# Mutating a minibinder against a cyanobacterial DUF1257 protein

Target, a DUF1257 domain-containing protein from Cyanobacteriota: MSHLSILPTLFRDPETLAATLEAAGLVPLWGGVLQGFAEESQAVVLRVHLQGGGTLGWRRQPDGSLALVGDLQRLSRSRSLQALLARLTRAYAARSAVKDAQLQFEGTAHGPVHLSFSA

Starting binder, 65 residues: MSKSKHIIEAELYEDEDGNRVMEVTLKYDGKEYIQSSKVKDNKKSEKRAFRRLLQKHLEELEKDL

Backbone model:
């Protein structure tokens, strides 16, 4: 028996997050509902089923960010899950920076080009 | 600082043999990754090269994650 918790993340773009999850060997599923204790449920934009059981999801927040939805008790005591989330955060940041750089370059005029982007 | 930044820099130049070269540098976590490719003098070629070099950088980063 577990209850769902909602934790803030820096993720904002579901497409970039989905690509990040795929690269990490997970299968992103769009939409759906995570079930918690009793009748508790949370609608999510994106979710994944973890090896060994359990589901993580991401819910869009009013500020546009994607909050992590999942079993907080399992998260707090699992070093492998904490490591996975840290890895996803770094991989997402890299993909986001690459996407931003490509978009900015496509809008840049001709000539010698010195571009800096950060994520 | 709780998070490292990705800094991406691009330069277009001609080498000593007259080849047009695109060089893309990714800076992350105190490290610097450099990739380069010869390109044709048109925007289509430059856009494809930039995309490809960025993808190479992303692939290298993912090996280390």
């Amino acid at each position: 028996m577990s209850h769902l918790s909602i934790l803030p993340t820096l993720f904002r773009d579901p497409e970039t997050l989905a690509a990040t999850l795929e690269a990490a060997g997970l299968v992103p599923l769009w939409g759906g509902v995570l079930q918690g204790f009793a009748e508790e449920s949370q609608a999510v934009v994106l979710r994944v089923h973890l090896q060994g059981g359990g589901t993580l999801g991401w819910r869009r927040q009013p500020d546009g960010s994607l909050a992590l939805v999942g079993d907080l008790q399992r998260l707090s005591r699992s070093r492998s899950l904490q490591a996975l989330l840290a890895r996803l955060t770094r991989a997402y940041a890299a993909r986001s920076a690459v996407k931003d750089a490509q978009l900015q370059f496509e809008g840049t005029a001709h000539g010698p080009v010195h571009l800096s982007f950060s994520a | 600082m709780s998070k490292s930044k990705h800094i991406i820099e691009a330069e277009l130049y001609e080498d000593e043999d007259g080849n047009r070269v695109m060089e893309v540098t990714l800076k992350y976590d105190g490290k610097e990754y450099i990739q380069s490719s010869k390109v044709k003098d048109n925007k289509k070629s430059e856009k494809r090269a930039f995309r490809r070099l960025l993808q190479k950088h992303l692939e290298e980063l993912e090996k280390d994650l």

The site comprised a target helix running from about Arg87 to Gly107, the loop containing His110, and the strand from Val113 to Ala119. The binder faced it with its first strand and its helix. All structures and binding effects described here were computed, so however plausible, they remain unmeasured predictions.

Each design was made from the reference, meaning the best design so far, and compared with it. The starting binder was the first reference.

## Lys43→Tyr

Lys43, in the binder's helix, hydrogen-bonded to the backbone of target Thr108 and lay against His110. With tyrosine, predicted binding was essentially unchanged, and the reference stood. The new residue bonded to the target's Glu106 backbone and stayed beside His110, while binder Glu46 lost contact with target Phe105, suggesting an even trade.

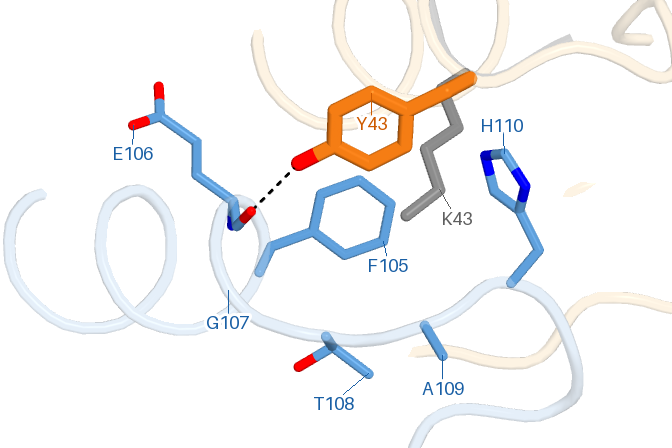
Lys43→Tyr beside target residues Phe105 to His110, with the old side chain gray, the new one orange and the target blue. In every panel, a dashed line is a polar contact in that particular model; the text follows the consensus of the predictions, so the two can differ.

## Lys47→Ala

One helical turn along, Lys47 rested against target Phe105 and Glu106. Alanine was predicted to weaken binding and was dropped. No reliable complex emerged; a methyl group was probably too short to cover the surface reached by lysine's hydrocarbon stem.

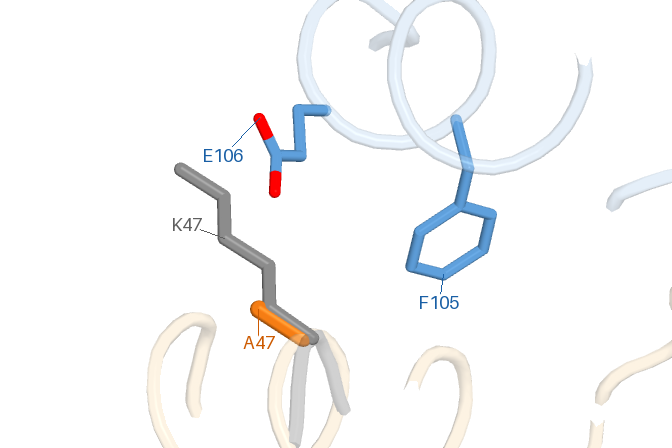
Lys47→Ala, overlaid on the earlier pose, with target Phe105 and Glu106.

## Lys3→Tyr

Lys3, in the binder's opening loop, only grazed target Leu10 and Thr89. This mutation made no appreciable difference to predicted binding and was not kept. Tyrosine settled against Leu10, apparently too peripheral a contact to matter.

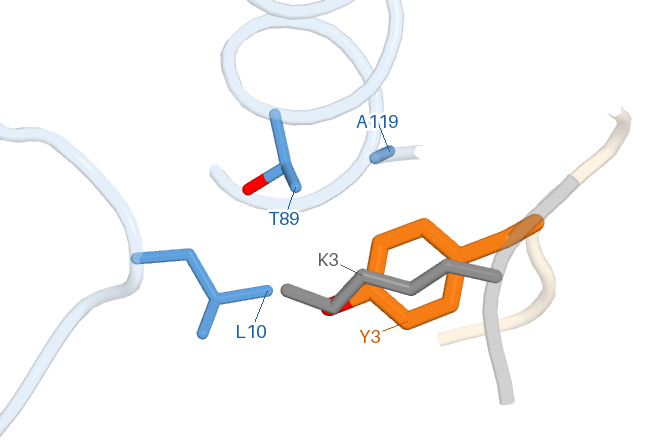
Lys3→Tyr with target Leu10, Thr89 and Ala119.

## Lys3→Ile

The same lightly engaged lysine was replaced with isoleucine. Predicted binding again held level, leaving the reference in place. Ile3 found no lasting partner and binder Glu46 lost its contact with target Phe105, both at little evident cost.

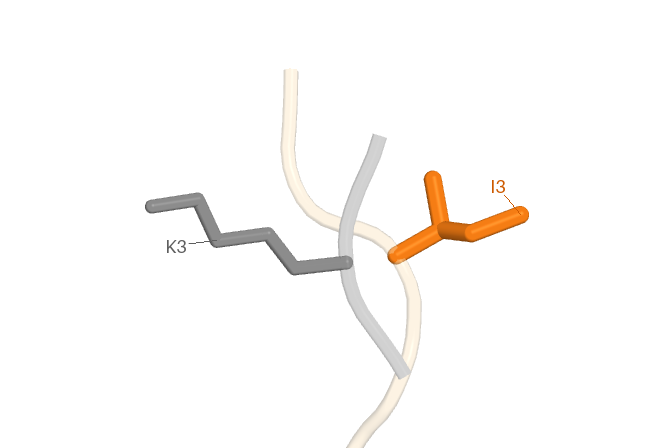
Lys3→Ile, with the old binder overlaid on the new pose and no target residue near enough to draw.

## Leu54→Tyr

Leu54, on the binder's helix, sat against target Val98 and Gln102. The design was predicted to weaken binding and was set aside. Its placement was uncertain, perhaps because a long ring with a polar tip fitted poorly between the two helices.

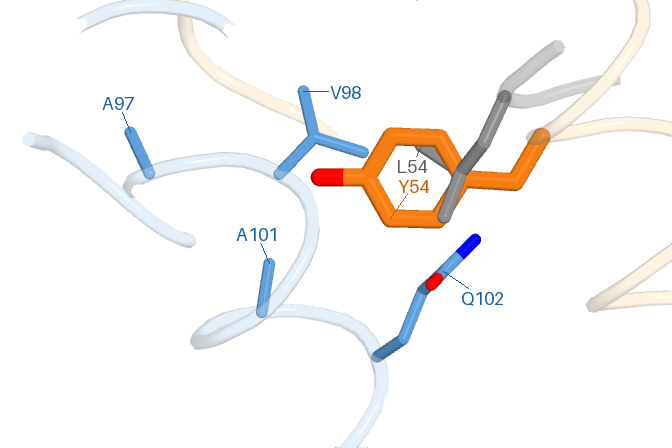
Leu54→Tyr among target Ala97, Val98, Ala101 and Gln102.

## Arg51→Glu

Helix residue Arg51 leaned on target Gln102. Reversing its charge left predicted binding much the same, so arginine stayed. Glu51 kept that contact but approached the like-charged target Glu106. Any repulsion may have been offset by a new salt bridge from binder Lys47 to Glu106 and a hydrogen bond from binder Asp41 to target His110.

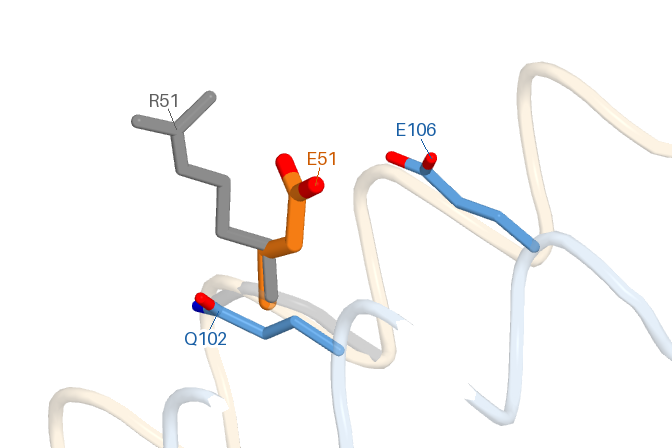
Arg51→Glu with target Gln102 and Glu106.

## Glu9→Gln + Leu65→Ile

Glu9, in the first strand, brushed target Leu115, while the terminal Leu65 met target Arg87, Arg90 and Ala91. Together the mutations were predicted to weaken binding, and neither was retained. The model gave no dependable arrangement to explain why such conservative changes hurt, or which was responsible.

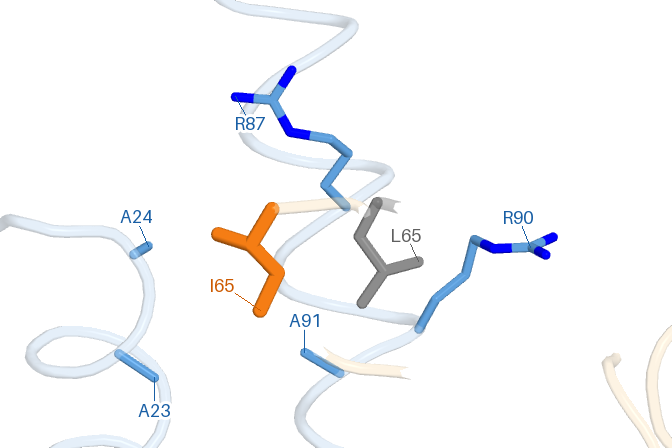
Leu65→Ile near target Arg87, Arg90 and Ala91.

## Ala10→Lys

Strand residue Ala10 had only marginal contact with target Val113 and His114. Lysine here was predicted to weaken binding and was discarded. The binder could not be placed with confidence, possibly because a long, charged side chain was hard to accommodate beside the target strand.

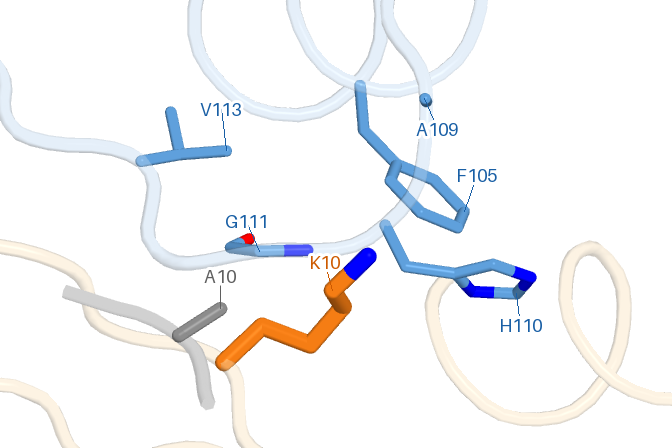
Ala10→Lys with target Phe105, His110 and Val113.

## Lys43→Arg + Leu58→Ala

Lys43 engaged target Thr108 and His110, and Leu58, further down the helix, covered target Ala94 and Arg95. This pair, too, was predicted to weaken binding and was rejected. No convincing complex formed. Removing leucine's nonpolar bulk was a plausible cause, although the arginine may have contributed.

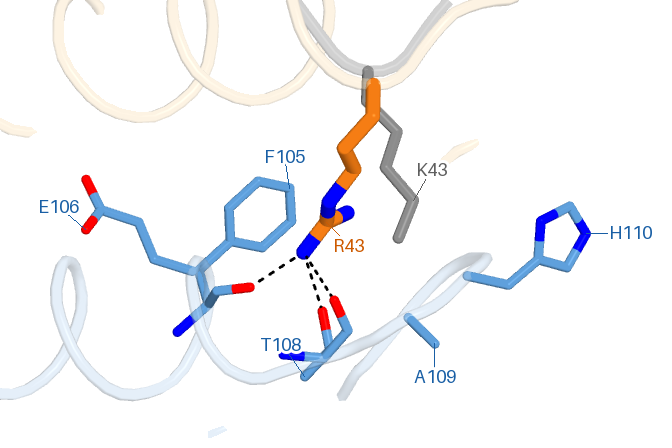
Lys43→Arg beside target Glu106, Thr108 and His110.

## Lys3→Glu + Ala10→Pro + Lys47→Ala

Lys3 and Ala10 lay at the fringe of the target, whereas Lys47 contacted its Phe105 and Glu106. The combination was predicted to weaken binding, and the reference was unchanged. The binding geometry was unresolved. Lys47→Ala had already been unfavorable alone, and proline, which lacks a backbone NH, may also have disturbed the strand.

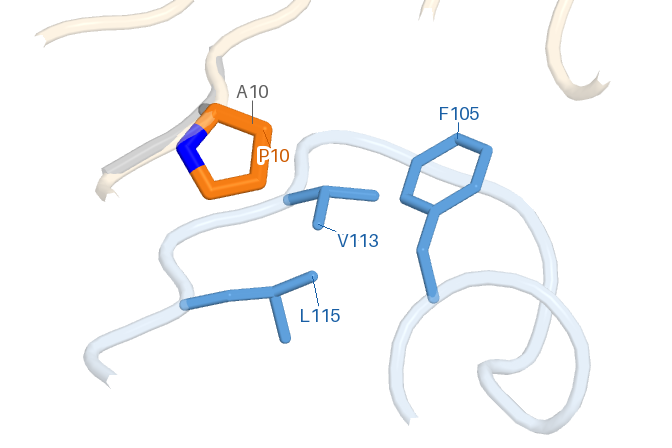
Ala10→Pro, overlaid on the earlier pose, with target Phe105, Val113 and Leu115.

## Lys47→Ile

The lysine lying against target Phe105 and Glu106 was exchanged for a branched hydrocarbon. This was predicted to strengthen binding, and the design became the reference.

Ile47 kept both contacts. Elsewhere, binder His6 and Ala10 gained backbone hydrogen bonds to target Ala119 and Leu115, and binder Glu9 met target Ser116. Taken with the alanine result, this suggested that position 47 needed nonpolar bulk more than positive charge.

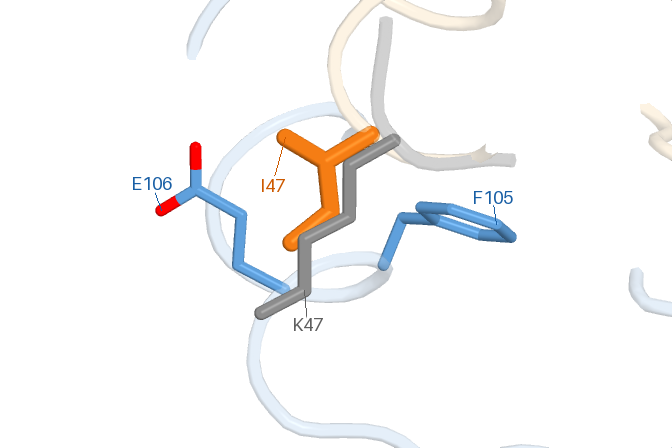
Lys47→Ile against target Phe105 and Glu106.

## Glu9→Thr + Phe50→Leu

Glu9 now touched target Ser116, and Phe50 reached from the binder's helix to target Ala101, Gln102, Phe105 and Phe117. Changing both was predicted to weaken binding greatly, and the design was abandoned. It yielded no trustworthy structure. Leucine may have underfilled the space beside the two target phenylalanines, but its effect was not separated from threonine's.

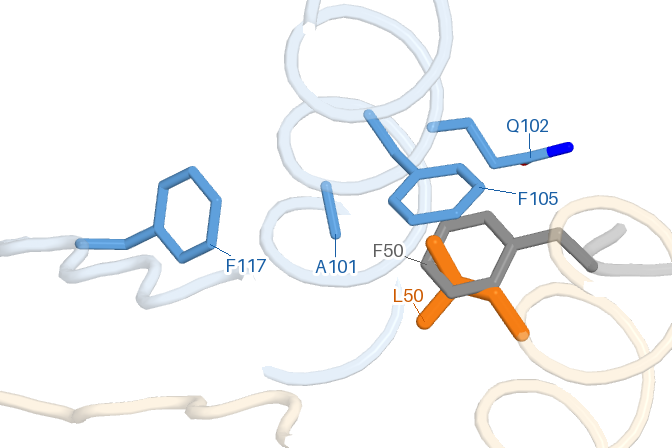
Phe50→Leu among target Ala101, Gln102, Phe105 and Phe117.

## Glu9→Arg + Arg20→Val

Here the Glu9 next to target Ser116 changed along with Arg20, a second-strand residue that skimmed target His110, Gly111 and Pro112. The pair was predicted to weaken binding sharply and was not adopted. With no secure placement for the binder, the modest original contacts did not explain so large a loss.

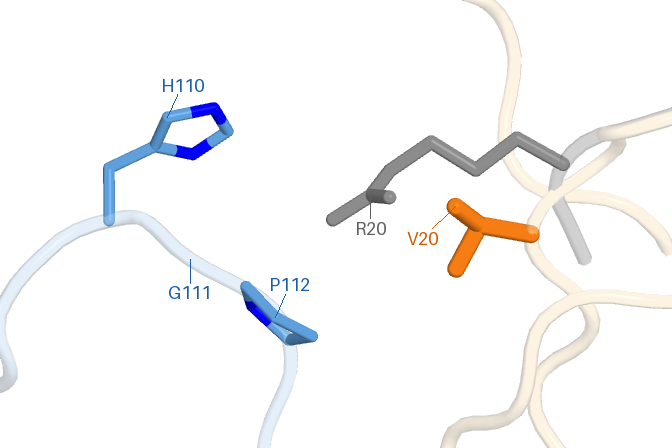
Arg20→Val, overlaid on the earlier pose, with target His110, Gly111 and Pro112.

## His6→Phe + Glu9→Ser + Leu12→Tyr

All three positions lay in the first strand. His6 contacted target Ala93, Ala94 and Ala97 and bonded to the Ala119 backbone; Glu9 touched target Ser116; Leu12 both contacted target Val113 and paired with its backbone. The design was predicted to strengthen binding substantially and became the reference.

The strand pairing shifted by two residues, so that binder Ser4, Phe6, Ile8 and Ala10 formed backbone hydrogen bonds with target Ala119, Phe117, Leu115 and Val113, respectively. Phe6 covered the same three alanines, a nonpolar patch likely to suit it better than histidine. Tyr12 lay against target Gly111 and Pro112, while Ser9 made little contact. The new register may explain the gain, but no single mutation could be credited.

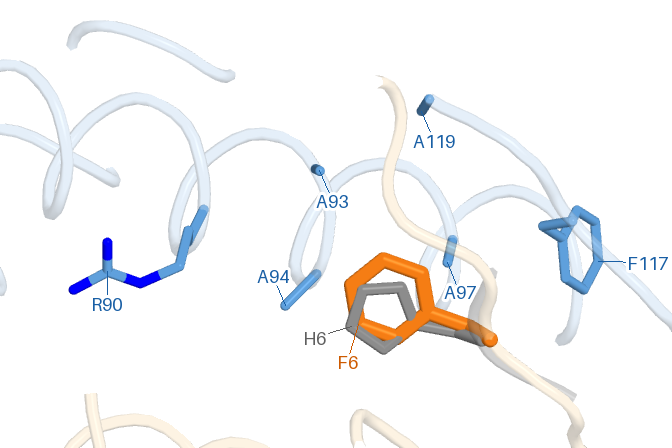
His6→Phe with target Ala93, Ala94, Ala97, Phe117 and Ala119.

## Ser9→Ala + Glu11→Asp

Ser9 lightly touched target Val113 and His114, and Glu11 just reached target Pro112. The mutations had no clear effect on predicted binding and were left out. Ala9 contacted target His114 and Asp11 hydrogen-bonded to it, apparently without net benefit.

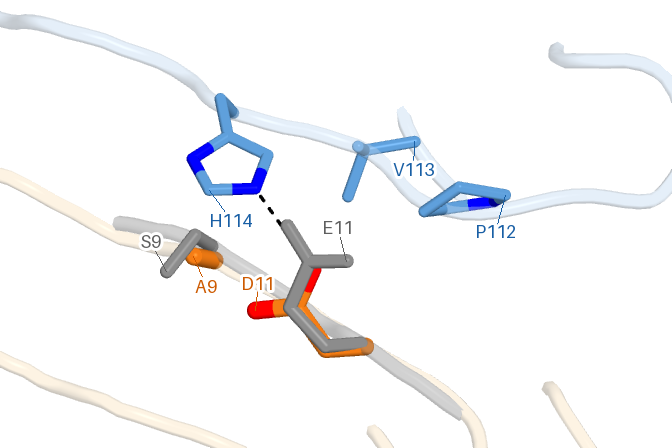
Ser9→Ala + Glu11→Asp beside target Pro112, Val113 and His114.

## Phe6→Tyr + Ala10→Trp + Lys43→Leu

Phe6 covered the target's alanine patch and paired with its Phe117, and Ala10 paired with its Val113. Lys43 hydrogen-bonded to the target backbone at Phe105, Thr108, Ala109 and His110. This design was predicted to weaken binding severely, so the reference remained.

The binder moved, losing the backbone bonds from its Ser4, Phe6, Ile8 and Ala10. Tyr6 no longer reached target Ala97, Trp10 met target Gln104 and Phe105, and Leu43 touched only target Ala109. Tryptophan may have pried the strands apart, and leucine's side chain could not donate hydrogen bonds, but the individual effects were unknown.

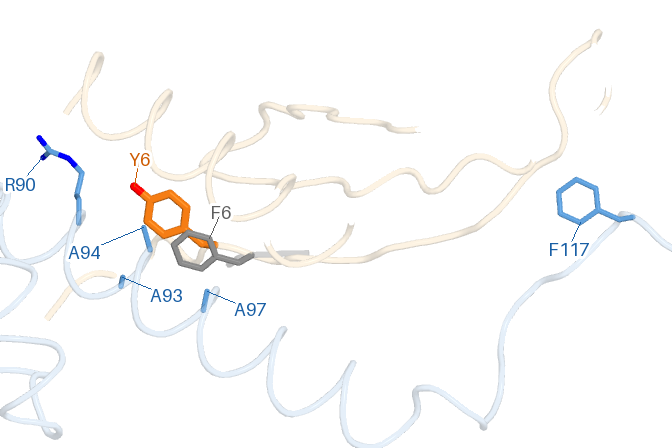
Phe6→Tyr near target Ala93, Ala94, Ala97 and Phe117.

## Lys5→His + Gln55→Asn

Strand residue Lys5 made glancing contact with target Ser116, Phe117 and Ser118, and helix residue Gln55 had no consistent partner. These mutations were predicted to strengthen binding and were carried into a new reference.

His5 hydrogen-bonded to both target serines. Asn55 bonded to target Gln102, as did binder Arg51 through a backbone hydrogen bond. Shorter, less flexible polar side chains may have held these partners more steadily, though either mutation could account for the gain.

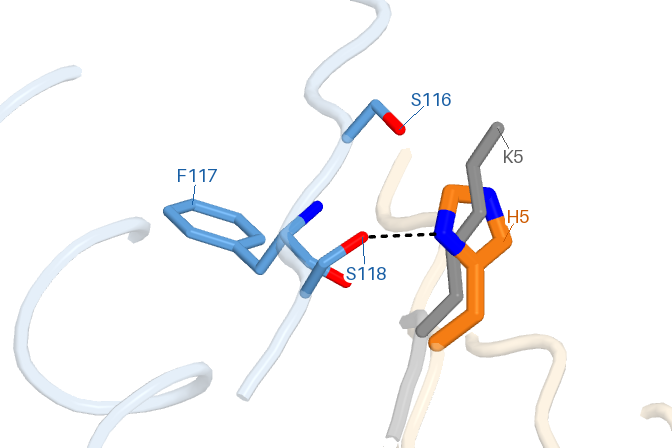
Lys5→His alongside target Ser116, Phe117 and Ser118.

## Leu65→Ile

Leu65 still rested against target Arg87, Arg90 and Ala91. On its own, isoleucine left predicted binding about level and was not kept. It lost Arg87, retained the other two contacts and added a backbone hydrogen bond with Arg90. This cast some suspicion on Glu9→Gln in the earlier pair, although the reference had since changed.

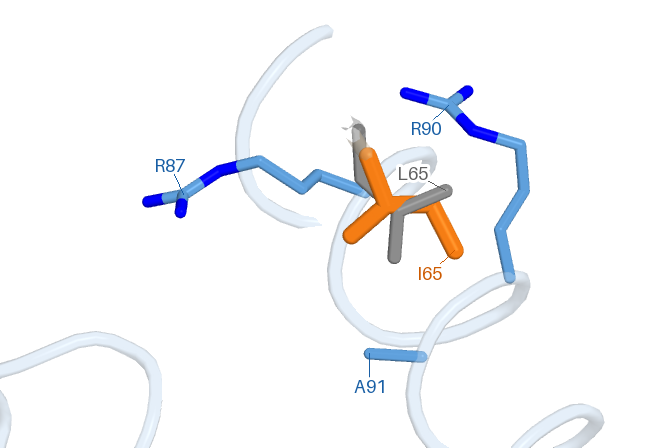
Leu65→Ile with target Arg87, Arg90 and Ala91.

## The final design

The best design carried Lys5→His + His6→Phe + Glu9→Ser + Leu12→Tyr + Lys47→Ile + Gln55→Asn. It was predicted to bind far more strongly than the starting binder, with a confidently modelled interface.

Final binder: MSKSHFIISAEYYEDEDGNRVMEVTLKYDGKEYIQSSKVKDNKKSEIRAFRRLLNKHLEELEKDL

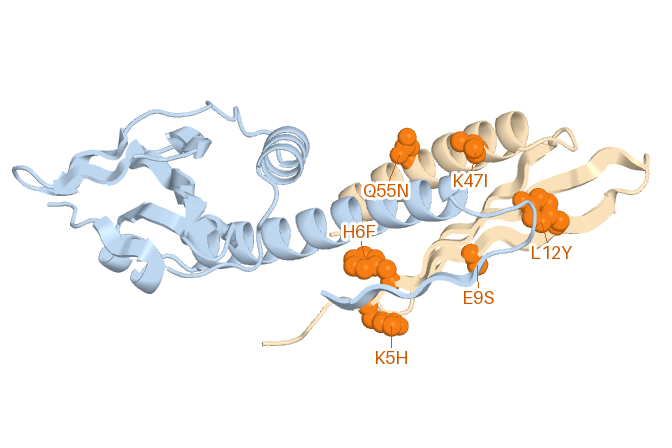
The whole final complex, with the target pale blue, the binder pale orange and the side chains that differ from the start as orange spheres.

## What this target wants from a binder

The predictions favored a binder strand paired through positions 4, 6, 8 and 10 with the target strand from Ala119 to Val113, together with nonpolar cover for the target helix. Binder Phe6 and Ile8 covered the stretch from target Ala93 to Ala101, and Leu54 and Leu58 met target Val98. Binder Met22, Ile47 and Phe50 surrounded target Phe105, with the clearest single-mutation evidence supporting a sizeable nonpolar side chain at 47.

Around this core, the favored design placed binder His5 by target Ser116 and Ser118, Asn55 by Gln102, and the hydrogen-bond donor Lys43 by the His110 loop. Its Tyr12 lay against target Pro112, and its Arg51 and Glu62 formed salt bridges with target Glu106 and Arg95. Binder positions 3, 11, 51 and 65 tolerated some variation, and position 9 accepted serine or alanine.

The predictions argued against alanine at 47, tyrosine at 54 and lysine at 10, where every replacement of alanine occurred in a less favorable design. Shrinking Phe50 or Leu58, or making position 43 purely nonpolar, also looked risky, although those changes were tested only in combination.